Reading the interface between a nanobody and a BON domain protein

The target is a BON domain-containing protein from Pseudomonadota, and the sequence may be just one domain of it. The site is a largely helical surface mixing charged and nonpolar side chains.

Target sequence: MRKIKVAATAAILTTSTLVMAASQGMSPHSSVLEQCASALTTMDIQARLWMANEIPAHRISVTTNGRVVTLAGEVSSKTAQDKAIRIATLARDVDRVIDNLQVTSL

Starting nanobody: QVQLVESGGGLVQAGGSLRLSCAASRSISDILAMGWYRQAPGKQRELVADIYSSGSTDYADSVKGRFTIARDNAKNTAYLQMNSLKPEDTAVYYCNAVRGTYPSKELWGQGTQVTVSS

Modelled complex:
Amino acid sequence: MRKIKVAATAAILTTSTLVMAASQGMSPHSSVLEQCASALTTMDIQARLWMANEIPAHRISVTTNGRVVTLAGEVSSKTAQDKAIRIATLARDVDRVIDNLQVTSL
Amino acid sequence: QVQLVESGGGLVQAGGSLRLSCAASRSISDILAMGWYRQAPGKQRELVADIYSSGSTDYADSVKGRFTIARDNAKNTAYLQMNSLKPEDTAVYYCNAVRGTYPSKELWGQGTQVTVSS
Repeated sequence: MRKIKVAATAAILTTSTLVMAASQGMSPHSSVLEQCASALTTMDIQARLWMANEIPAHRISVTTNGRVVTLAGEVSSKTAQDKAIRIATLARDVDRVIDNLQVTSL
Repeated sequence: QVQLVESGGGLVQAGGSLRLSCAASRSISDILAMGWYRQAPGKQRELVADIYSSGSTDYADSVKGRFTIARDNAKNTAYLQMNSLKPEDTAVYYCNAVRGTYPSKELWGQGTQVTVSS
């Protein structure tokens, strides 16, 4: 019962924020919807990297800016680098992937 | 529009070999990966093998040591050599290609049937 009330309060606040931003015609660079979309894309790619075999996801940083994703950090092999790029390339709402990964033979 | 065309499928006895080919209907630039997926009746499509533009490869555990993927970069063609075939390898095999450029980032072939009889 108490958890339901907390969840309802959080959902109401989140919904109100999105409605107010849309109804006020907020500028694109301050748009909550664009920031939420970028965050969702980042989270989707990170989740796919964690599920992928032989990719050191904890060593890869994922940054989304609009429809461009940057992968940075270290991977253990060329195959891991290639798989990470493939995963990011095929994610929803991604037009371009910037590869800043380094292959380290540790 | 670009299409991938598979060839080389068919019926073969267990222990036999087949070689699949996958060619683009016209030239494709910026191919990051080409590969093969397979789908048996009532099952989900699964990776068989990928080959990346770097030359690196990725194989499903069930086919390691039996299947070999190769790519002719000049022709944008991928080949899958399948040796020591088992009845469990029976499926429709689909060619796949991934490009880094919008709008068609992922391409699929129509599929070719491979049937391995015991």

Numbering runs sequentially along each chain and follows no antibody scheme. The site comprises the target's helical residues K78, T79, D82, K83, I85, R86, T89 and L90, and its loop residues E54, R67, A91, V94 and D95. Every structure and outcome here is a computed prediction, not an assay result. Each variant changes one nanobody residue and is compared with the current lead, initially the starting design.

Q: The nanobody's D50, in CDR2, forms a salt bridge with target R86. What does D50E do?

A: Predicted affinity is about the same, and the lead stands. E50 keeps the bridge and also rests against R86, suggesting that either length of acid can serve.

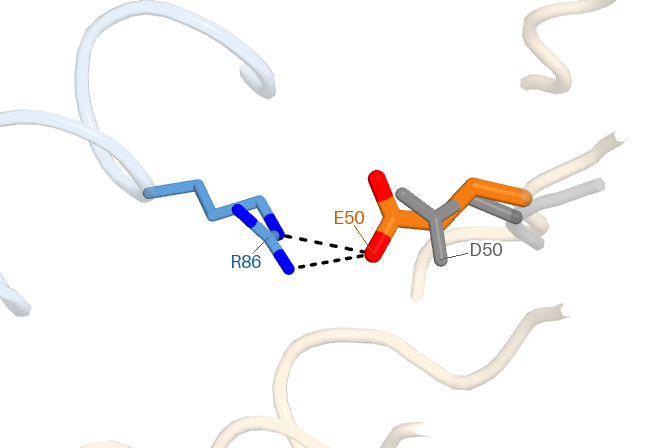
D50E beside target R86, with the old side chain gray, the new one orange and target residues blue. Here and below, any dashes link polar atoms that lie close in one sampled model; the discussion ignores those that don't recur across predictions.

Q: Y52, in CDR2, lies against the target's D82, K83 and R86. How does Y52R fare?

A: It is expected to be a far weaker binder, with no reliable placement on the target. Arginine removes the ring and may bring unwelcome positive charge near K83 and R86.

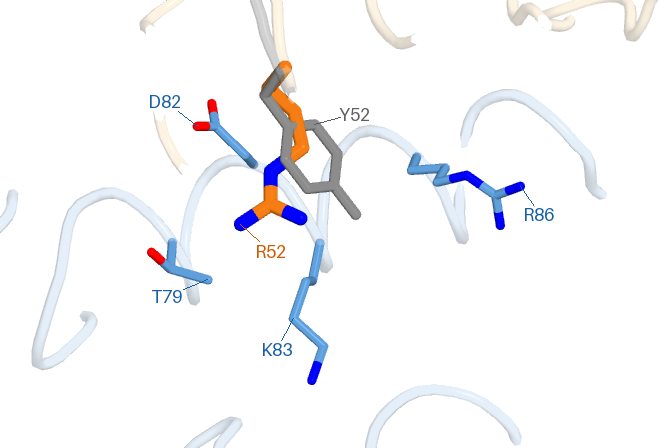
Y52R overlaid on the lead's pose, with target T79, D82, K83 and R86.

Q: E106, in CDR3, leans on target L90. What follows from E106T?

A: Predicted affinity falls sharply, and the binding pose becomes uncertain. Threonine may be too short to reach L90, though losing a negative charge near this basic helix could also matter.

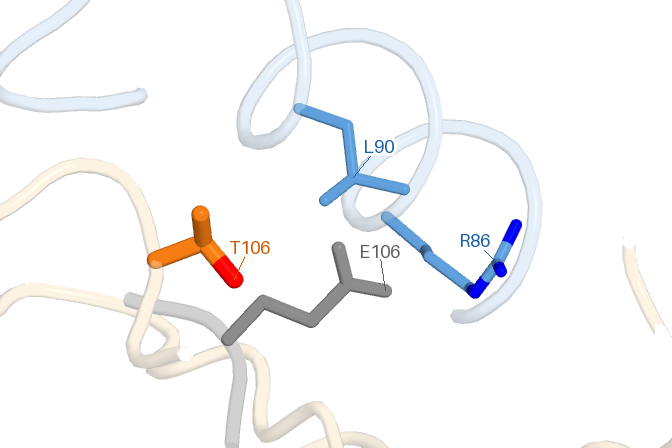
E106T with target R86 and L90.

Q: A33, in CDR1, has no consistent contact with the target. What about A33V?

A: The change is predicted to diminish binding. V33 does reach target R86, but its bulk may crowd an arginine already held by other side chains. An added contact is not necessarily a gain.

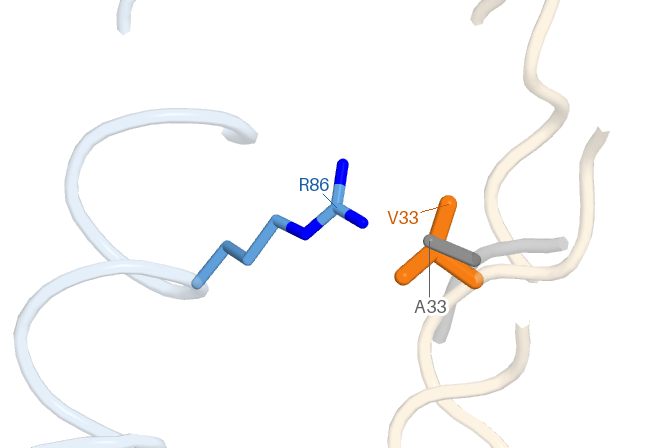
A33V beside target R86.

Q: V98, in CDR3, sits against the target's R86 and L90. What happens with V98I?

A: Predicted affinity falls steeply, and no dependable pose emerges. Isoleucine is only one carbon larger, which suggests a snug space.

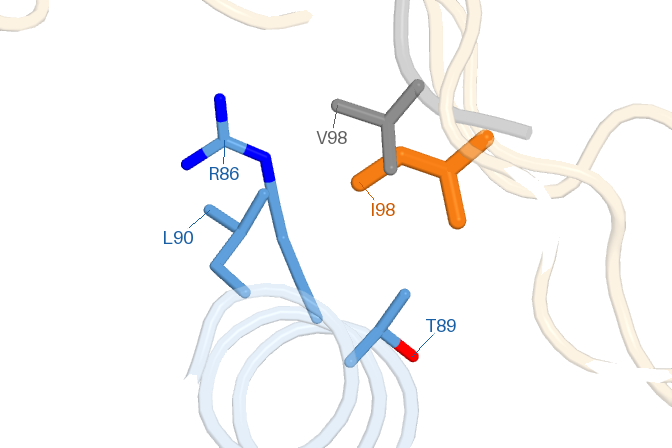
V98I with target R86, T89 and L90.

Q: K105, in CDR3, rests on target T89 and hydrogen bonds to the backbone of T89 and V94. How does K105S compare?

A: It is expected to be a much weaker binder, and its position on the target is unresolved. Serine probably cannot reach the backbone oxygens that accept lysine's hydrogen bonds.

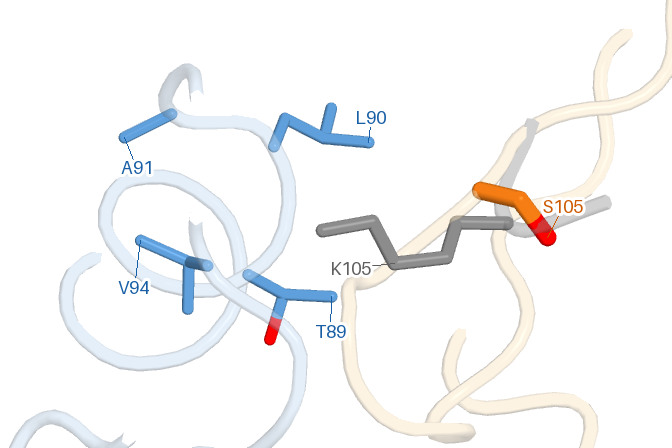
K105S overlaid on the lead's pose, with target T89, L90, A91 and V94.

Q: Y52T puts a small polar side chain where the ring meets the target's D82, K83 and R86. What is the result?

A: Predicted affinity falls a long way, leaving no trustworthy pose. Threonine offers a hydroxyl but little surface, so the broad ring is probably what counts.

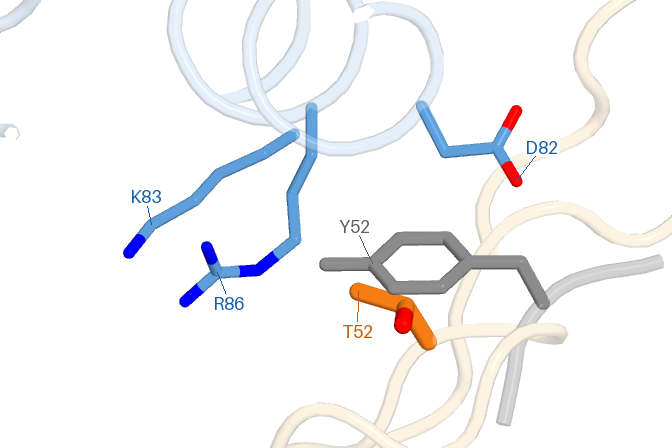
Y52T with target D82, K83 and R86.

Q: Y102, in CDR3, only grazes target D95. What does Y102E do?

A: It is predicted to diminish binding greatly, and the pose is in doubt. So faint a contact hardly explains this, though glutamate might repel D95 or alter the loop's shape.

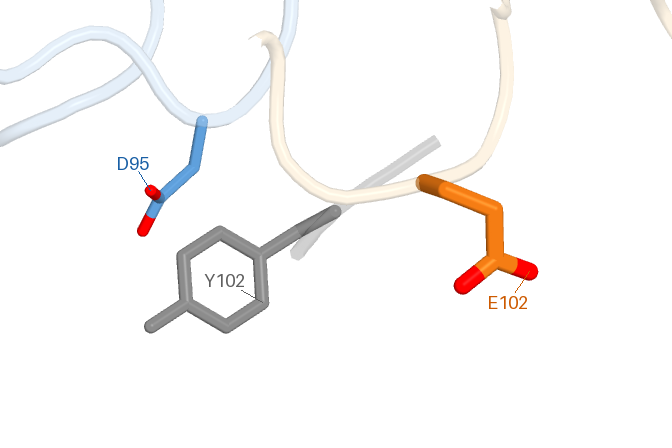
Y102E overlaid on the lead's pose, with target D95.

Q: The nanobody's S54, in CDR2, hydrogen bonds to target D82. What comes of S54G?

A: Predicted affinity falls, and the model cannot place the variant with confidence. Glycine has no hydroxyl to offer D82 and may also loosen the loop.

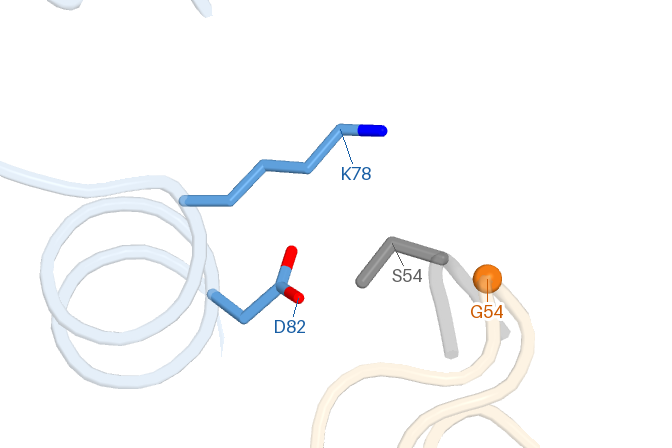
S54G with target K78 and D82.

Q: Y52F removes the hydroxyl from the ring lying on the target's D82, K83 and R86. How does it fare?

A: It is predicted to boost binding and becomes the current lead. F52 touches the same residues. The ring likely suits the carbon stretches of their side chains, while the hydroxyl may have been costly to bury.

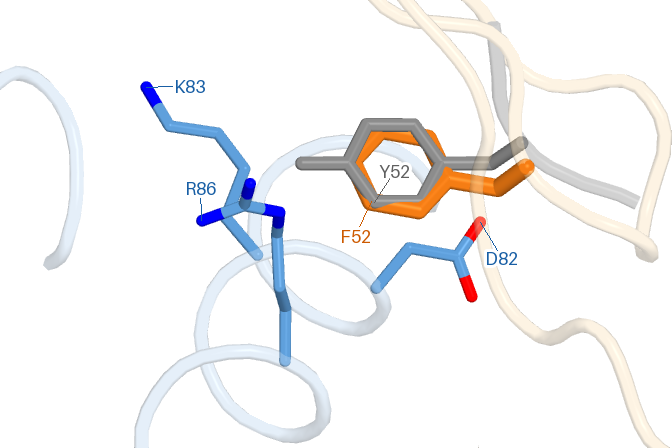
Y52F with target D82, K83 and R86.

Q: In this lead, K105 hydrogen bonds to the backbone of the target's T89, A91 and V94 and lies against T89 and L90. What about K105V?

A: The variant is expected to be a weaker binder. V105 makes no lasting contact with the target. Like serine, valine lacks the reach and the terminal amine that these bonds seem to need.

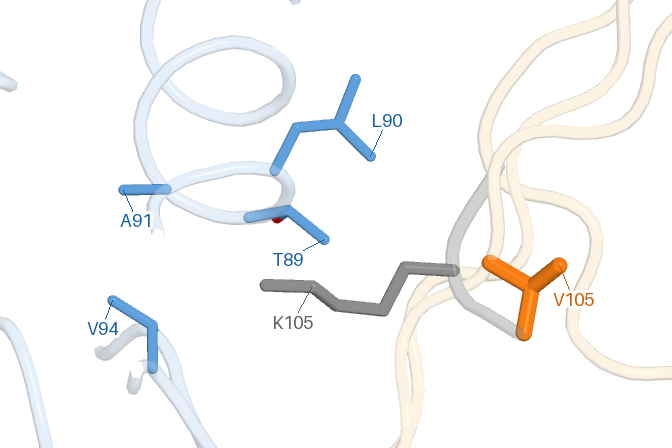
K105V with target T89, L90, A91 and V94.

Q: F52 covers the target's D82, K83 and R86. What happens with the branched, nonpolar side chain of F52V?

A: Predicted affinity falls heavily, with no convincing pose. Together with the arginine and threonine variants, this points to a need for a large, flat ring, since nonpolar character alone does not suffice.

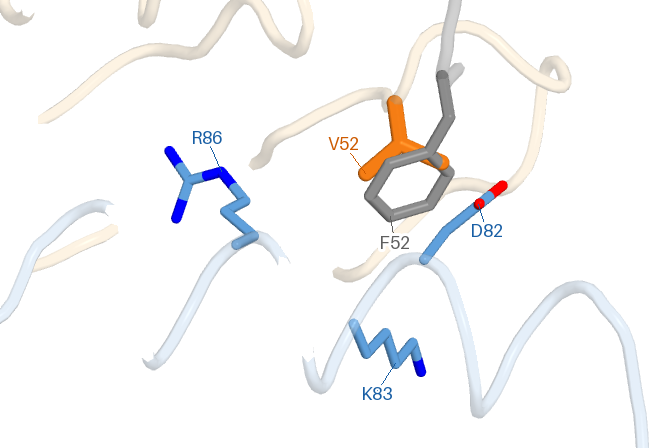
F52V with target D82, K83 and R86.

Q: L32, in CDR1, touches target T89. What does L32F bring?

A: Predicted affinity rises, and this variant, carrying Y52F/L32F, becomes the current lead. F32 lies against the target's D82, I85 and R86 instead of T89. The larger ring probably covers more of the helix, including nonpolar I85.

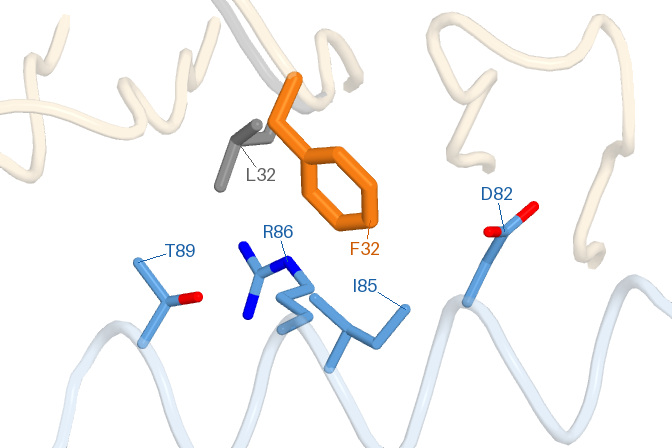
L32F with target D82, I85, R86 and T89.

Q: The nanobody's N96, in CDR3, hydrogen bonds to target R86. How does N96G compare?

A: It is expected to be a far weaker binder. G96 has no stable target contact, and the nanobody's framework residue Y37 also loses its hydrogen bond to R86. N96 may help hold the arginine in place for its other partners.

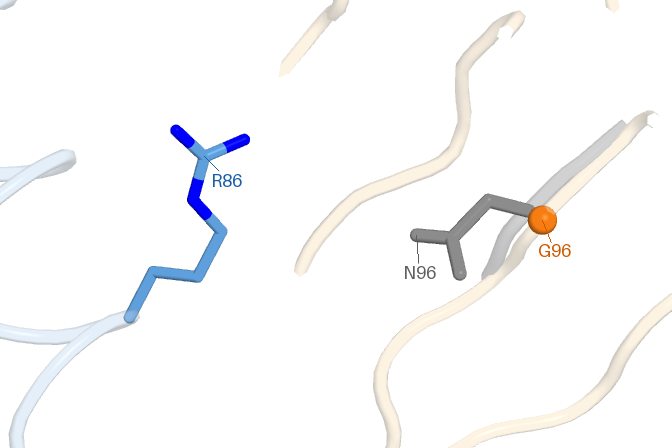
N96G beside target R86.

Q: R99, in CDR3, just brushes target T89. What follows from R99K?

A: Predicted affinity is essentially unchanged, so the lead stays. K99 is equally peripheral, which probably explains the tolerance. Elsewhere, the nanobody's K64 gains a salt bridge with target E54, and its D58 loses contact with target T79.

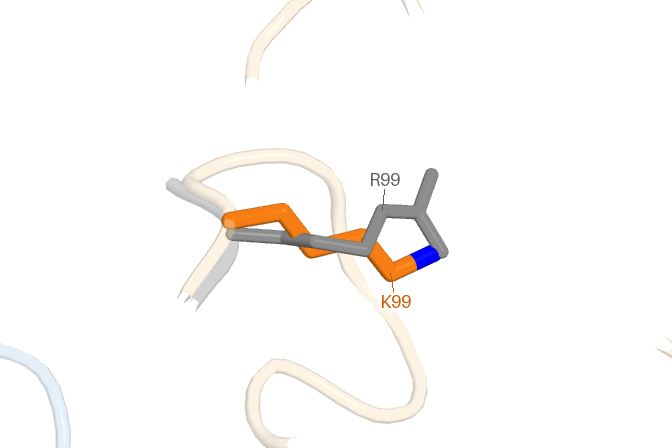
R99K, with no target residue close enough to be drawn.

Q: With F32 present, K105 rests on target T89 and bonds to the backbone of T89, A91 and V94. What does K105V do in this setting?

A: It is predicted to diminish binding severely, and V105 again has no persistent contact. The nanobody's Y102 now meets target R96, and its S104 forms a backbone-to-backbone hydrogen bond with target D95. Meanwhile its T57 and D58 lose target T79, and its D61 moves away from the like-charged target E54. These shifts suggest that the nanobody tilts without its lysine anchor.

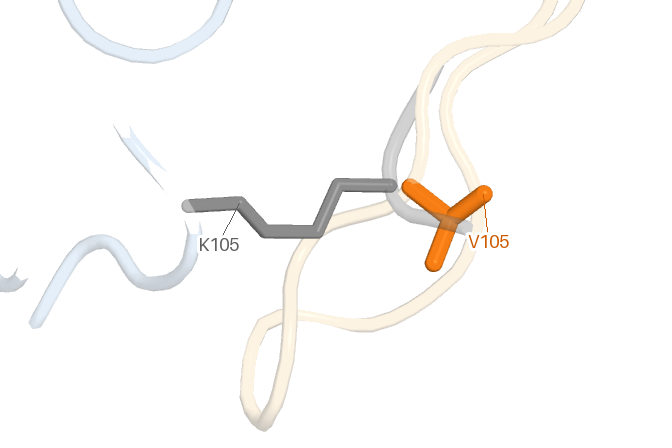
K105V with the lead overlaid on the variant's pose, and no target residue close enough to be drawn.

Q: S56, in CDR2, sits against the target's K78 and T79 and hydrogen bonds to D82. What is the effect of S56Q?

A: Predicted affinity falls sharply. Q56 still touches K78 but bonds to T79 instead of D82. The backbone hydrogen bond from the nanobody's T57 to T79 disappears, and D61 again leaves target E54. The longer side chain may push CDR2 off the helix.

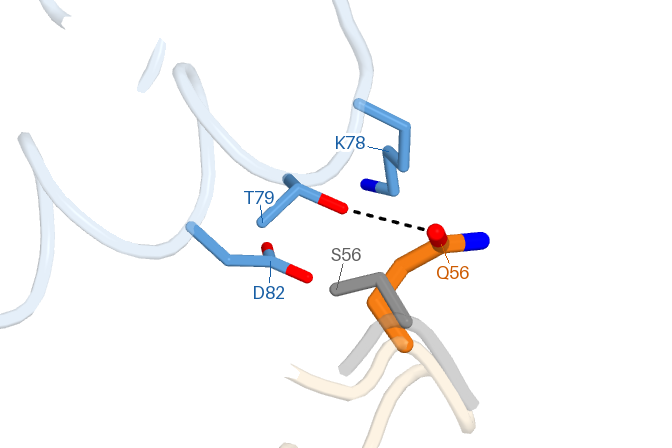
S56Q with target K78, T79 and D82.

Q: S56N places a shorter amide at the same spot by the target's K78, T79 and D82. How does it fare?

A: It is expected to be a much weaker binder. N56 keeps serine's contacts, and the nanobody's Y102 settles against target D95, but neighbors suffer: S54 loses target K78, while T57 and D58 lose target T79. Both amides seem too bulky to let the loop lie close.

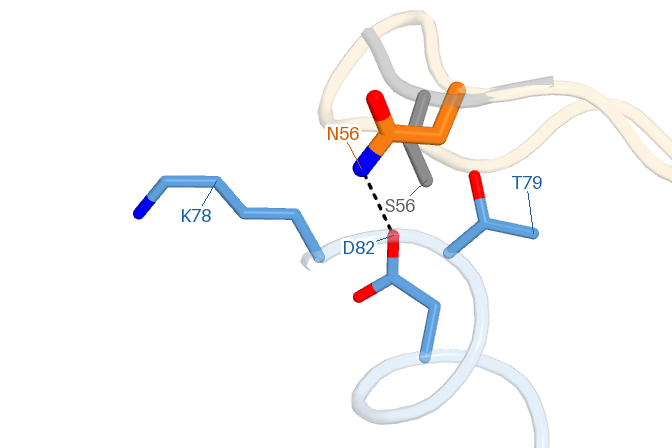
S56N with target K78, T79 and D82.

The best design overall carries L32F/Y52F. It is expected to be a far stronger binder than the starting nanobody, although its modelled interface is only moderately confident.

Final nanobody: QVQLVESGGGLVQAGGSLRLSCAASRSISDIFAMGWYRQAPGKQRELVADIFSSGSTDYADSVKGRFTIARDNAKNTAYLQMNSLKPEDTAVYYCNAVRGTYPSKELWGQGTQVTVSS

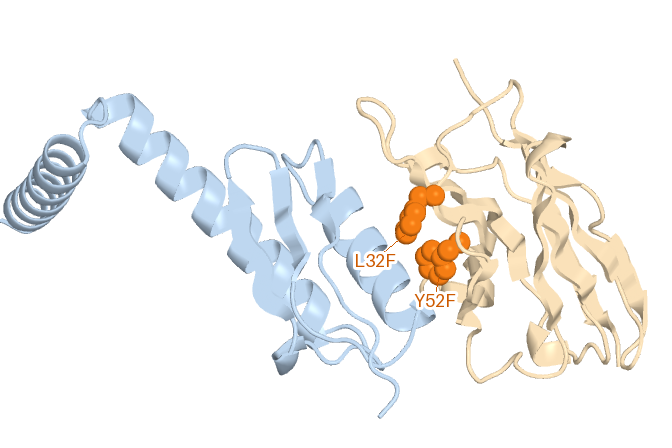
The whole final complex, with the target pale blue, the nanobody pale orange and the side chains that differ from the start as orange spheres.

The predictions favor a binder that surrounds target R86. On the polar side, that means an acid at nanobody position 50, either aspartate or glutamate, with hydrogen bonds from Y37 and N96. On the nonpolar side, it means phenylalanines at 32 and 52, covering the target's D82, K83, I85 and R86, and a compact V98 between R86 and L90.

Toward one end of the helix, they favor the nanobody's small S54 and S56 bonding to target D82, with T57 close to target T79 and D58, which is never varied, paired with target K83. Toward the other, they favor the long K105 reaching the target's backbone at T89, A91 and V94, and E106 beside target L90.

The changes to avoid, by these predictions, are extra bulk at nanobody positions 33, 56 and 98, loss of the ring at 52, glycine at 54 or 96, shorter side chains at 105 or 106, and glutamate at 102.